The site on this WXG100 family type VII secretion target from Nonomuraea poses a mixed chemical problem. Its helices expose leucines, isoleucines and alanines, charged side chains border them, and the chain ends in a polar loop. A binder has to cover the nonpolar surface without stranding charges or hydrogen-bonding groups away from water.

Target sequence: MADLMTDMVPNPLYEALREAEQKITPLIENATRAIEQSYKEFHSGRIWVGPTAKLFDAQLELHRSRVVRAGADILEDIREKMAGLPRQVDEKQALALTRQYDLR

Starting minibinder, 94 residues: EEKKWDEFLKKLKNLDYSNFKFKNKGGDGPFGVLADILVKRIKKDLESSKDPDEARDIIEAFLQILEEFAKLNPDFRVYFYIDGNTLTITIPPA

Folding the sequences together gives this model.
């Protein structure tokens, strides 16, 4: 007969966060790579603009470092949320989580 | 585009950073839970910014990343806009 006390299923919130982390990791890398490509093209002399080039270079480097930091912080926040979640929950709690976070 | 972005940054410079309000509209599916985390991270970073120029740099960095999300997942789009003293972050439903 059905075991109402011990039917455990994967935690749908944990699985959603794991999937999100896997999908966004290469996207964060793409954002960083695009900035690094622009930085390299500027320094190769392919894009040269008058006396403001030094100020532009400093702005590009600042932007690059902030994108790297933002990406790392997003991934860390996902991992911290996952670390605080049980890997499995009972079916009642799984339904509640699915409804609370509009998972499908 | 650039004109719309320049107007947004000007409004951001004039916000009272102690009064940021965030509105969050979760998306459907696996990216809905990501939206909550993103909004909380962005709020935390903006609340800790020292001045409007730092806030601008923070928002520009997150926008760079979010543009990649939107390119590869058209159901996940994040918008920033300012209405009065409120910075709104919206993720439309899929």
């Amino acid at each position: 007969m059905a075991d109402l006390m011990t039917d455990m299923v994967p935690n749908p919130l944990y699985e959603a966060l794991r999937e999100a982390e896997q999908k966004i990791t290469p996207l964060i890398e793409n954002a960083t790579r695009a900035i690094e490509q622009s930085y390299k093209e500027f320094h190769s002399g392919r894009i040269w603009v008058g006396p403001t080039a030094k100020l532009f270079d400093a702005q590009l480097e600042l932007h690059r470092s902030r994108v790297v930091r933002a990406g790392a912080d997003i991934l860390e926040d996902i991992r911290e949320k996952m670390a605080g979640l049980p890997r499995q929950v009972d079916e009642k709690q799984a339904l509640a989580l699915t409804r609370q976070y509009d998972l499908r | 585009e650039e004109k719309k972005w320049d107007e947004f940054l000007k409004k951001l410079k004039n916000l009272d950073y102690s009064n940021f309000k965030f509105k969050n509209k979760g998306g459907d599916g696996p990216f809905g839970v990501l939206a909550d985390i993103l909004v909380k991270r962005i709020k935390k970073d903006l609340e800790s910014s020292k001045d409007p120029d730092e806030a601008r740099d923070i928002i520009e960095a997150f926008l760079q990343i979010l543009e990649e999300f939107a390119k590869l997942n058209p159901d996940f789009r994040v918008y920033f806009y300012i209405d009065g003293n409120t910075l709104t972050i919206t993720i439309p439903p899929a």

All structures and binding outcomes here are computed, with no experiment behind them. The binder faces the site mainly with its second and third helices. Each mutant carries several binder substitutions, whose effects cannot be separated, and is compared with the parent sequence, the best design up to that point.

The Leu34Ala, Ile37Val, Arg41Gly mutant, modelled with the target, appears to be a far weaker binder. It finds no reliable placement. In the parent sequence these second-helix positions cover target Ile24, Ile78 and Lys81 and form salt bridges with target Asp73 and Asp77. Shortening all three probably costs both nonpolar burial and charge pairing.

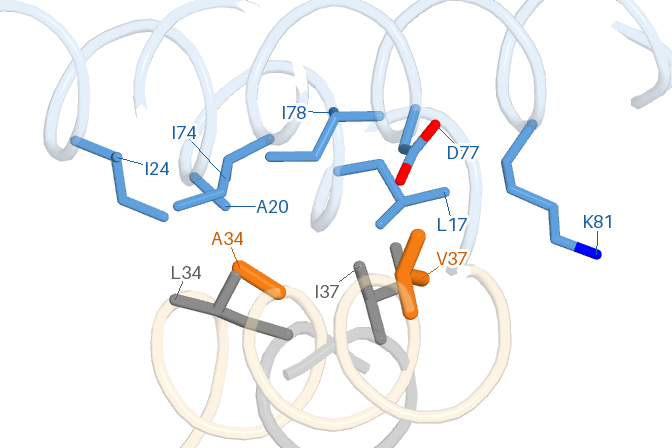
Ile37Val and Leu34Ala near target Ile24, Ile78 and Lys81, with old side chains gray, new ones orange and target residues blue. Throughout, dashed lines are the polar contacts of just the one model drawn; the text counts only contacts that most of the models share.

With Phe31Trp, Ala61Phe and Gln64Ala, predicted affinity falls sharply. The complex is too uncertain to show new contacts. Binder Ala61 normally sits against target Arg66 and Val67, where a ring may not fit, while binder Gln64 reaches target Ile35 and Val67. Binder Phe31 has no consistent partner in the parent sequence.

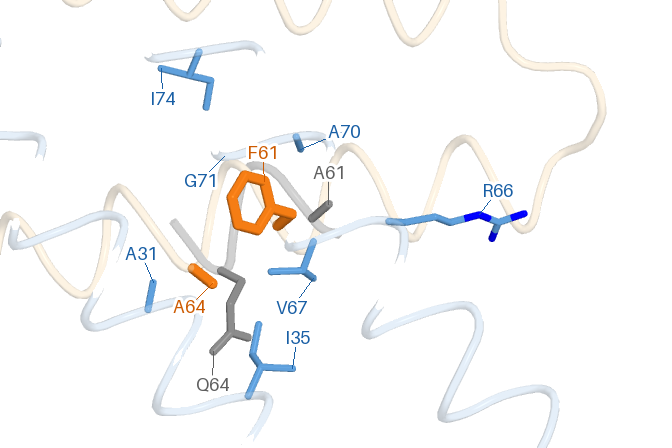
Ala61Phe and Gln64Ala beside target Ile35, Arg66 and Val67.

The Val33Phe, Leu34Tyr, Leu38Trp mutant is classed by the model as strongly affinity-lowering. The original second-helix side chains meet target Leu13, Leu17 and Tyr101 (from position 33), Ile24 and Ile78 (from 34), and Ile74 (from 38). Three aromatic rings plausibly overfill this face, though no dependable complex emerges to confirm it.

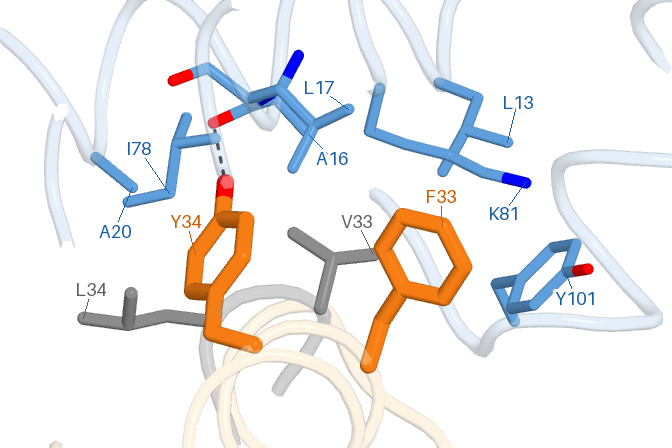
Val33Phe and Leu34Tyr among target Leu13, Leu17, Ile78 and Tyr101.

Per the model, Gly29Pro, Pro30Ala and Phe62Tyr together probably enhance recognition of the target. Binder Pro29 trades glycine's backbone hydrogen bond with target Asp102 for packing against target Leu103. Binder Ala30 settles onto target Glu19 and Ala20, which the old proline only grazed, and binder Tyr62 keeps the contacts with target Ala70 and Ile74. Binder Asp28 gains a salt bridge to target Lys23, although it also nears target Glu19. Moving the proline may seat the start of the second helix better. This mutant becomes the parent sequence.

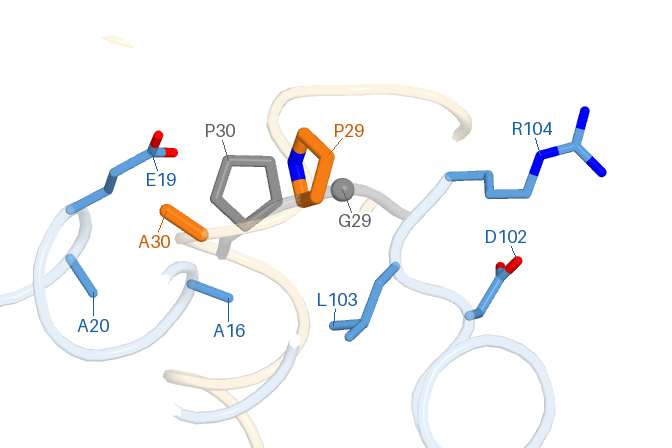
Gly29Pro and Pro30Ala near target Glu19, Ala20, Asp102 and Leu103.

Against the new parent sequence, the Ala30Met, Arg41Val, Ala61Gly mutant is expected to bind far more weakly. Its position on the target is unresolved. Methionine may crowd target Glu19 and Ala20, valine cannot pair with target Asp73 and Asp77, and glycine removes the methyl group facing target Arg66 and Val67.

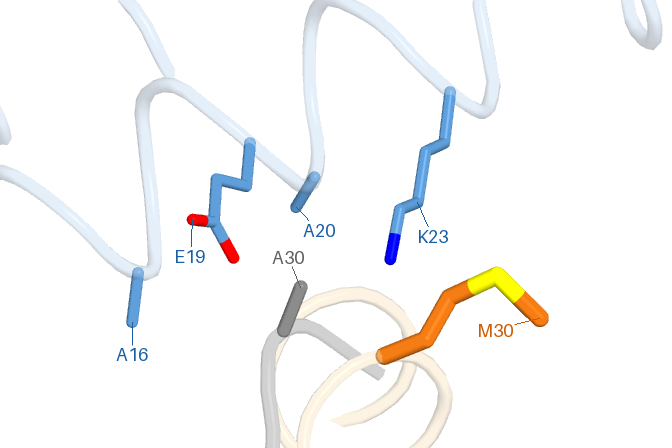
Ala30Met, laid onto the earlier design's pose, beside target Glu19 and Ala20.

For Gly32Ser, Asp36His and Glu54Asp, the predicted direction of binding is upward. Binder Ser32 hydrogen-bonds to the backbone of target Asp102, where glycine had no lasting contact. Binder His36 lies against target Tyr101, which aspartate only brushed, and binder Asp54 preserves the salt bridge to target Arg66. Binder Ile37 and Leu72 also pick up target Leu17 and Lys23, respectively. A better grip on the target's tail is a plausible explanation, and all three substitutions are carried forward.

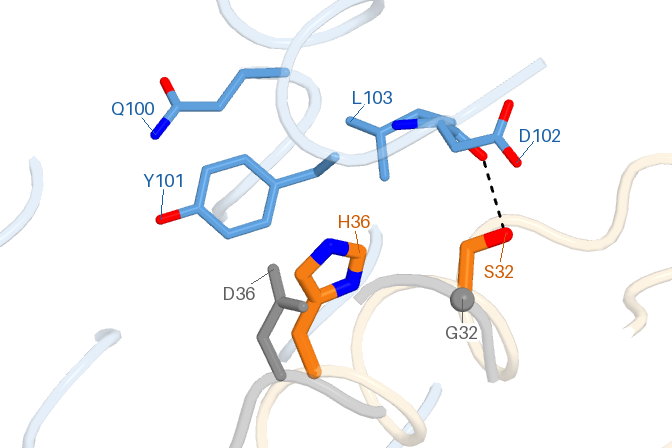
Gly32Ser and Asp36His beside target Tyr101 and Asp102.

In the modelled complex, the Leu34Ala, Ile65Leu, Glu68Ser mutant looks like a much weaker binder. Binder Ala34 hardly reaches target Ile24, binder Leu65 loses target Ile74, and binder Ser68 keeps target Ala31 but gives up Leu27 and Asn30. Thinner coverage from both helices probably accounts for the drop.

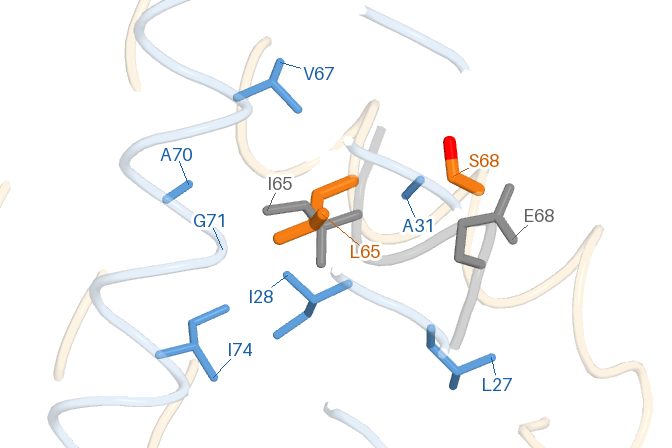
Ile65Leu and Glu68Ser near target Leu27, Ala31, Val67 and Ile74.

Computed affinity decreases steeply for the Gly26Thr, Pro29Ala, Glu68Leu mutant. Binder position 26 stays out of regular contact, and Ala29 still touches target Leu103. Binder Leu68, although more hydrophobic than glutamate, loses target Leu27 and Asn30. Nearby, binder Gln64 leaves target Ile35 and binder Ile65 leaves target Val67 and Ala70, suggesting a poorly seated third helix.

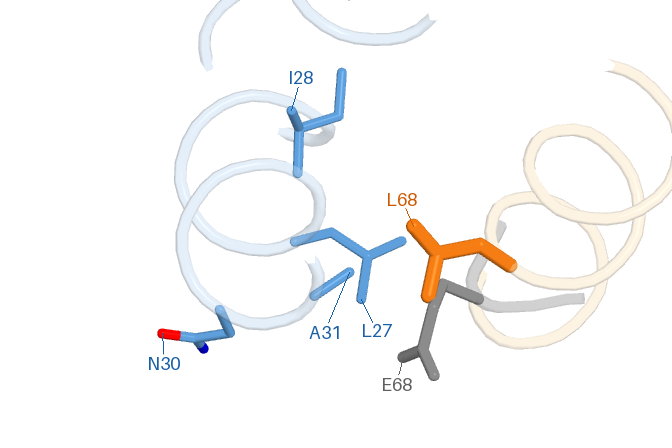
Glu68Leu facing target Leu27, Asn30 and Ala31.

The combination of Leu34Gln, Glu68Phe and Phe69Tyr is predicted to be severely affinity-lowering. No trustworthy binding geometry results. In the parent sequence, binder Leu34 touches target Ile24 and binder Phe69 covers target Ile24, Leu27 and Ile28, so an amide and a hydroxyl may be costly to bury here. Binder Phe68 also puts a rigid ring where a flexible chain lay along target Leu27, Asn30 and Ala31.

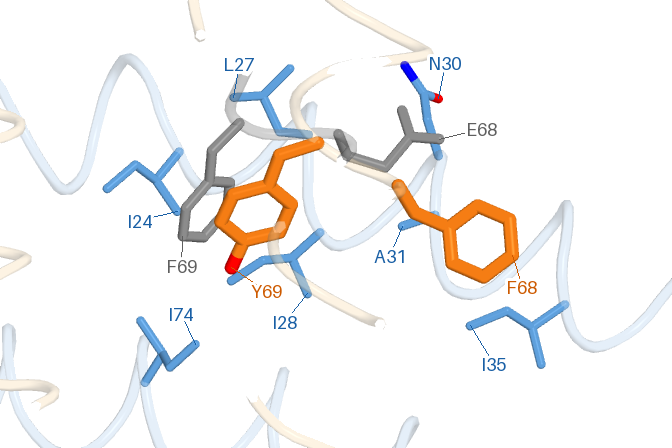
Phe69Tyr and Glu68Phe near target Ile24, Leu27, Ile28 and Ala31.

According to the model, Phe22Val, Asp28Ser and Ala61Asn probably impair recognition badly. Binder position 22 only skims target Asp102 either way. Binder Ser28 forfeits the salt bridge to target Lys23, and binder Asn61 loses target Val67. The salt bridges from binder Arg41 to target Asp73 and from binder Asp54 to target Arg66 also disappear. New hydrogen bonds to the backbone of the target's tail apparently do not compensate.

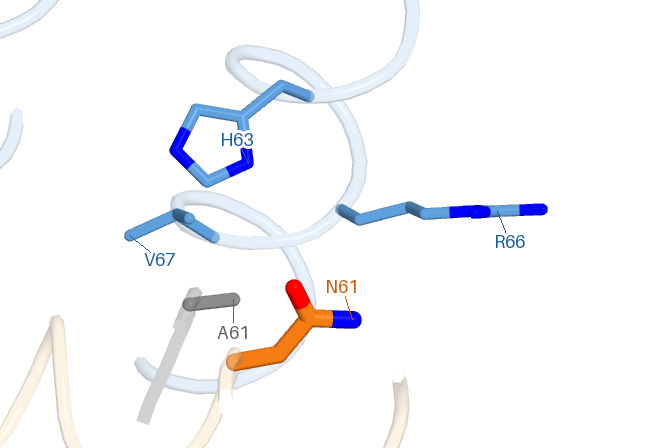
Ala61Asn beside target His63, Arg66 and Val67.

Next to the parent sequence, the Pro29Asn, Ala61Tyr, Ile65Met mutant should bind far more weakly by prediction. Yet each new side chain adds a partner: binder Asn29 hydrogen-bonds to the backbone of target Arg104, Tyr61 reaches target Ala70, and Met65 reaches target Gly71. Binder Asp57 does lose target Arg66, and binder Glu68 loses target Leu27, but the contacts do not explain so large a decline.

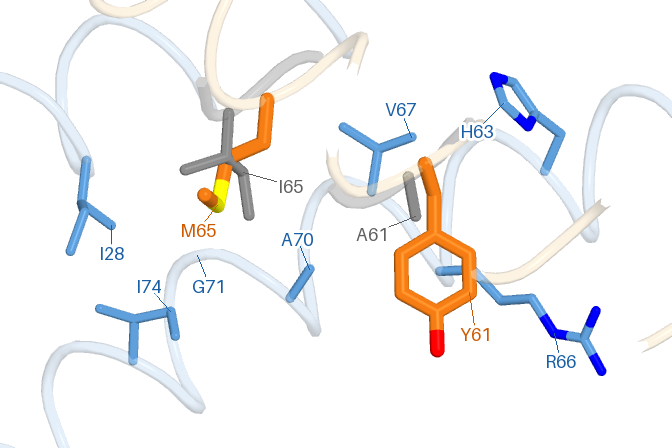
Ile65Met and Ala61Tyr against target Arg66, Val67, Ala70 and Gly71.

Asp28Glu, Pro29Gly and Glu60Val send modelled binding sharply downward. Binder Glu28 keeps the negative charge but loses the salt bridge to target Lys23, so side-chain length may matter. Binder Gly29 exchanges proline's packing on target Leu103 for a backbone hydrogen bond and probably makes the start of the helix more flexible. Binder position 60 remains at the fringe of target His63.

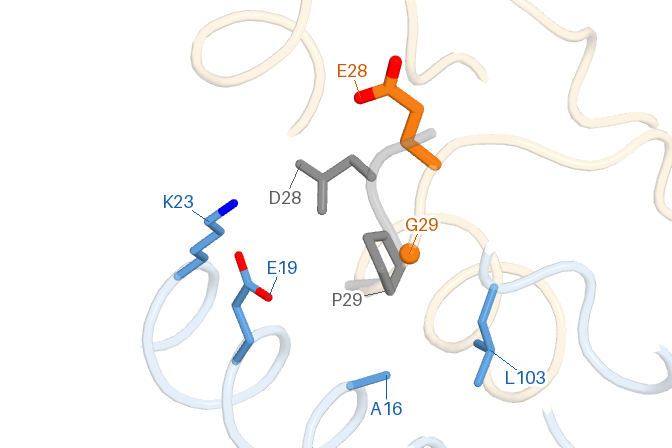
Pro29Gly and Asp28Glu near target Glu19, Lys23 and Leu103.

The Ser32Arg, Arg41His, Tyr62Lys mutant comes out of modelling as a seemingly far weaker binder. It has no well-defined bound position. Arginine replaces the small hydroxyl that bonds to the backbone of target Asp102. Histidine, shorter and mostly neutral, is a poor match for target Asp73 and Asp77, and lysine brings a charge to the ring's place over target Ala70 and Ile74.

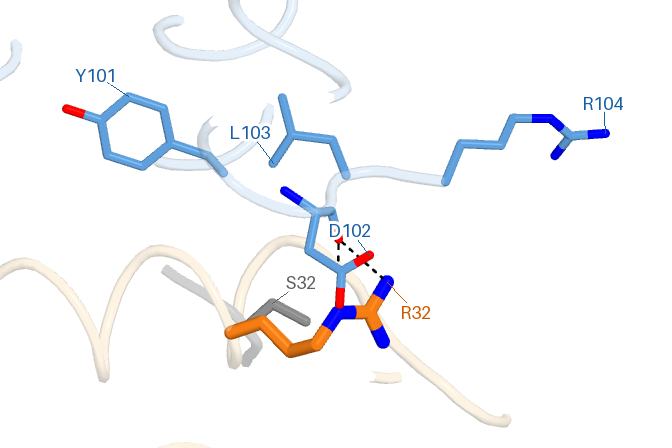
Ser32Arg beside target Tyr101, Asp102 and Leu103.

Predicted affinity decreases with Asp54Glu, Gln64Asn and Leu72Glu. Binder Glu54 retains the salt bridge to target Arg66. Binder Asn64 gains a hydrogen bond to target His63 but leaves target Ile35 and Val67, while binder Glu72 loses target Lys23 and places an acidic side chain against target Leu27. Giving up nonpolar packing, including that of binder Glu68 on target Leu27, is a likely cost.

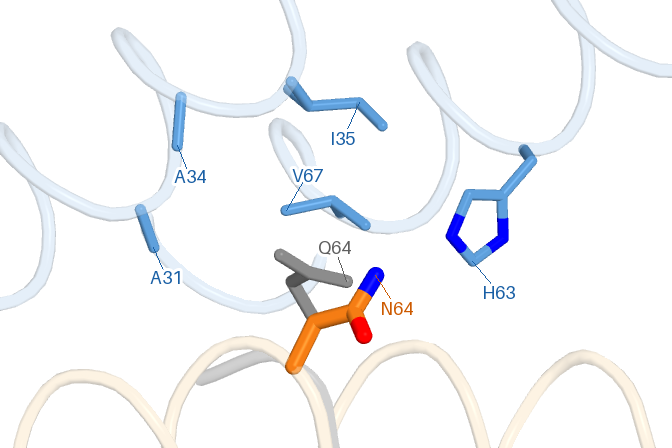
Gln64Asn near target Ile35, His63 and Val67.

The model marks the Phe22Val, Lys25Glu, Val33Ala mutant as affinity-enhancing. Neither Val22 nor Glu25 of the binder holds a contact, and Ala33 keeps target Ala16 and Leu17 while releasing Leu13. Binder Asn24 now touches and hydrogen-bonds to target Asp102, and binder Phe31 meets target Lys23. Meanwhile binder Gln64 loses target Ile35, and binder Ile65 loses target Ala70 and Ile74. The smaller side chains may let the target's tail approach more closely, though Phe22Val also appeared in a much poorer mutant. These substitutions join the parent sequence.

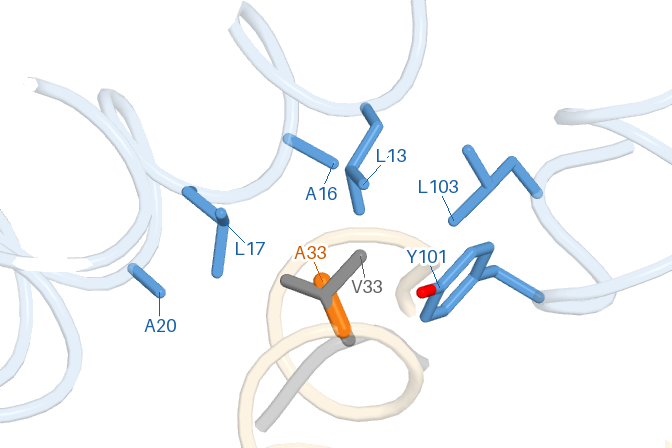
Val33Ala among target Leu13, Ala16 and Leu17.

In the prediction, Leu34Gln, Asp54Trp and Ala61Val probably do serious harm to recognition. Binder Gln34 still touches target Ile24 and Ile78, but with a polar side chain. Binder Trp54 abandons the salt bridge to target Arg66, and binder Val61 also loses that arginine. The binder shifts on the site, with its Pro29, Ala33 and Ile37 coming off target Arg104, Ala16 and Ile78, respectively.

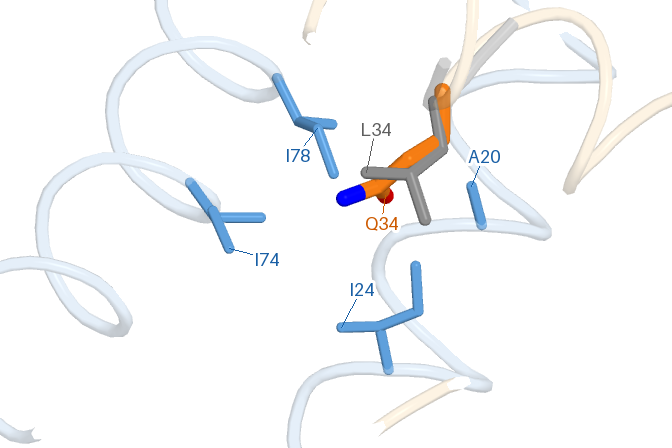
Leu34Gln near target Ile24, Ile74 and Ile78.

The Asn24Ser, Arg41Tyr, Asp57His mutant is expected to bind far less tightly than the parent sequence. The model cannot place it with confidence. Serine may be too short to reproduce asparagine's hold on target Asp102, and tyrosine cannot form salt bridges with target Asp73 and Asp77. Binder Asp57 makes only marginal contact with target Arg66 beforehand.

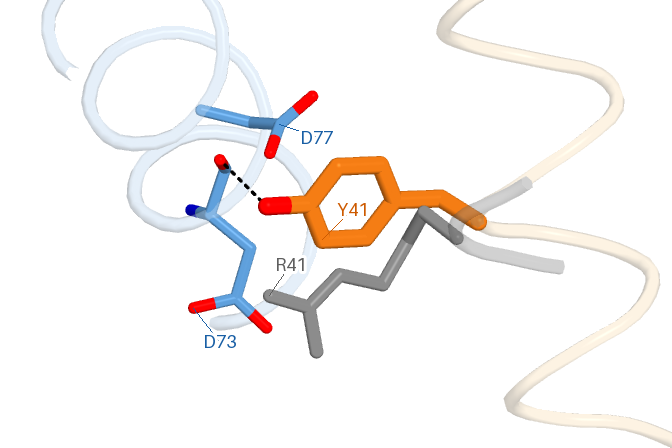
Arg41Tyr opposite target Asp73 and Asp77.

For Asp54Trp, Leu72Met and Asn73Val, computed binding moves steeply downward. Binder Trp54 again leaves target Arg66 without its acidic partner. Binder Met72 keeps target Leu27 and Asn30 but loses Ala31, as does binder Phe69, while binder Val73 maintains the contact with target Leu27. Binder Pro29 also loses target Arg104. The missing salt bridge and looser packing may both contribute.

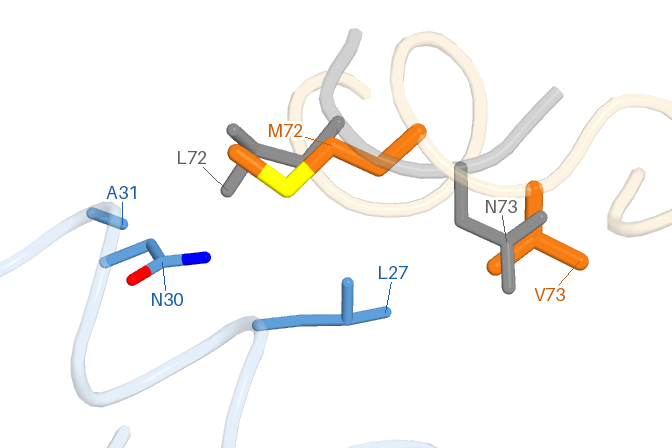
Leu72Met and Asn73Val beside target Leu27, Asn30 and Ala31.

The best design overall carries Phe22Val, Lys25Glu, Gly29Pro, Pro30Ala, Gly32Ser, Val33Ala, Asp36His, Glu54Asp and Phe62Tyr. It is predicted to bind far better than the starting design, with a confidently modelled interface.

Final sequence: EEKKWDEFLKKLKNLDYSNFKVKNEGGDPAFSALAHILVKRIKKDLESSKDPDDARDIIEAYLQILEEFAKLNPDFRVYFYIDGNTLTITIPPA

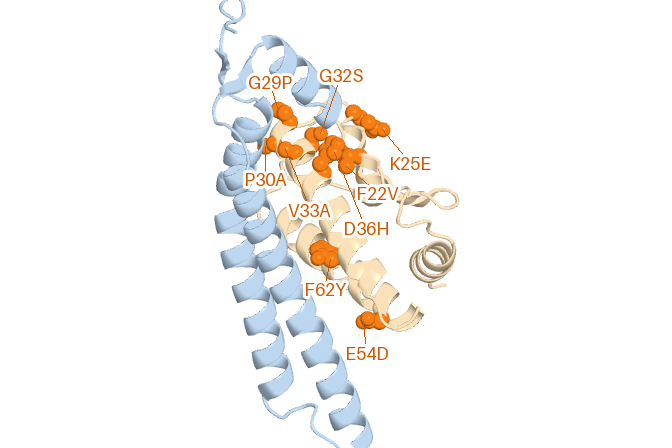
The whole final complex, with the target pale blue, the binder pale orange and side chains that differ from the start as orange spheres.

For this target, the predictions favor a close-fitting nonpolar core. Binder Leu34, Ile37 and Leu38 cover target Leu17, Ile24, Ile74 and Ile78. Binder Tyr62 adds a ring over target Ala70 and Ile74, Ala61 and Ile65 meet target Val67, and Phe69 and Leu72 cover target Leu27 and Ala31.

Around that core they favor matched charges: binder Arg41 with target Asp73 and Asp77, binder Asp28 with target Lys23, and an acid at binder position 54 with target Arg66. The start of the second helix suits Pro29 and small residues at 30 and 33, while binder Asn24, Ser32 and His36 hold target Tyr101 and Asp102 through hydrogen bonds and packing.

The predictions argue against crowding the second helix with aromatic rings, adding polar groups to the core, and shortening the side chains that cover it. Every mutant that replaces binder Leu34, Arg41, Ala61 or Glu68 fares far worse in the model, although each also carries other substitutions, so the cost of any single change remains an inference.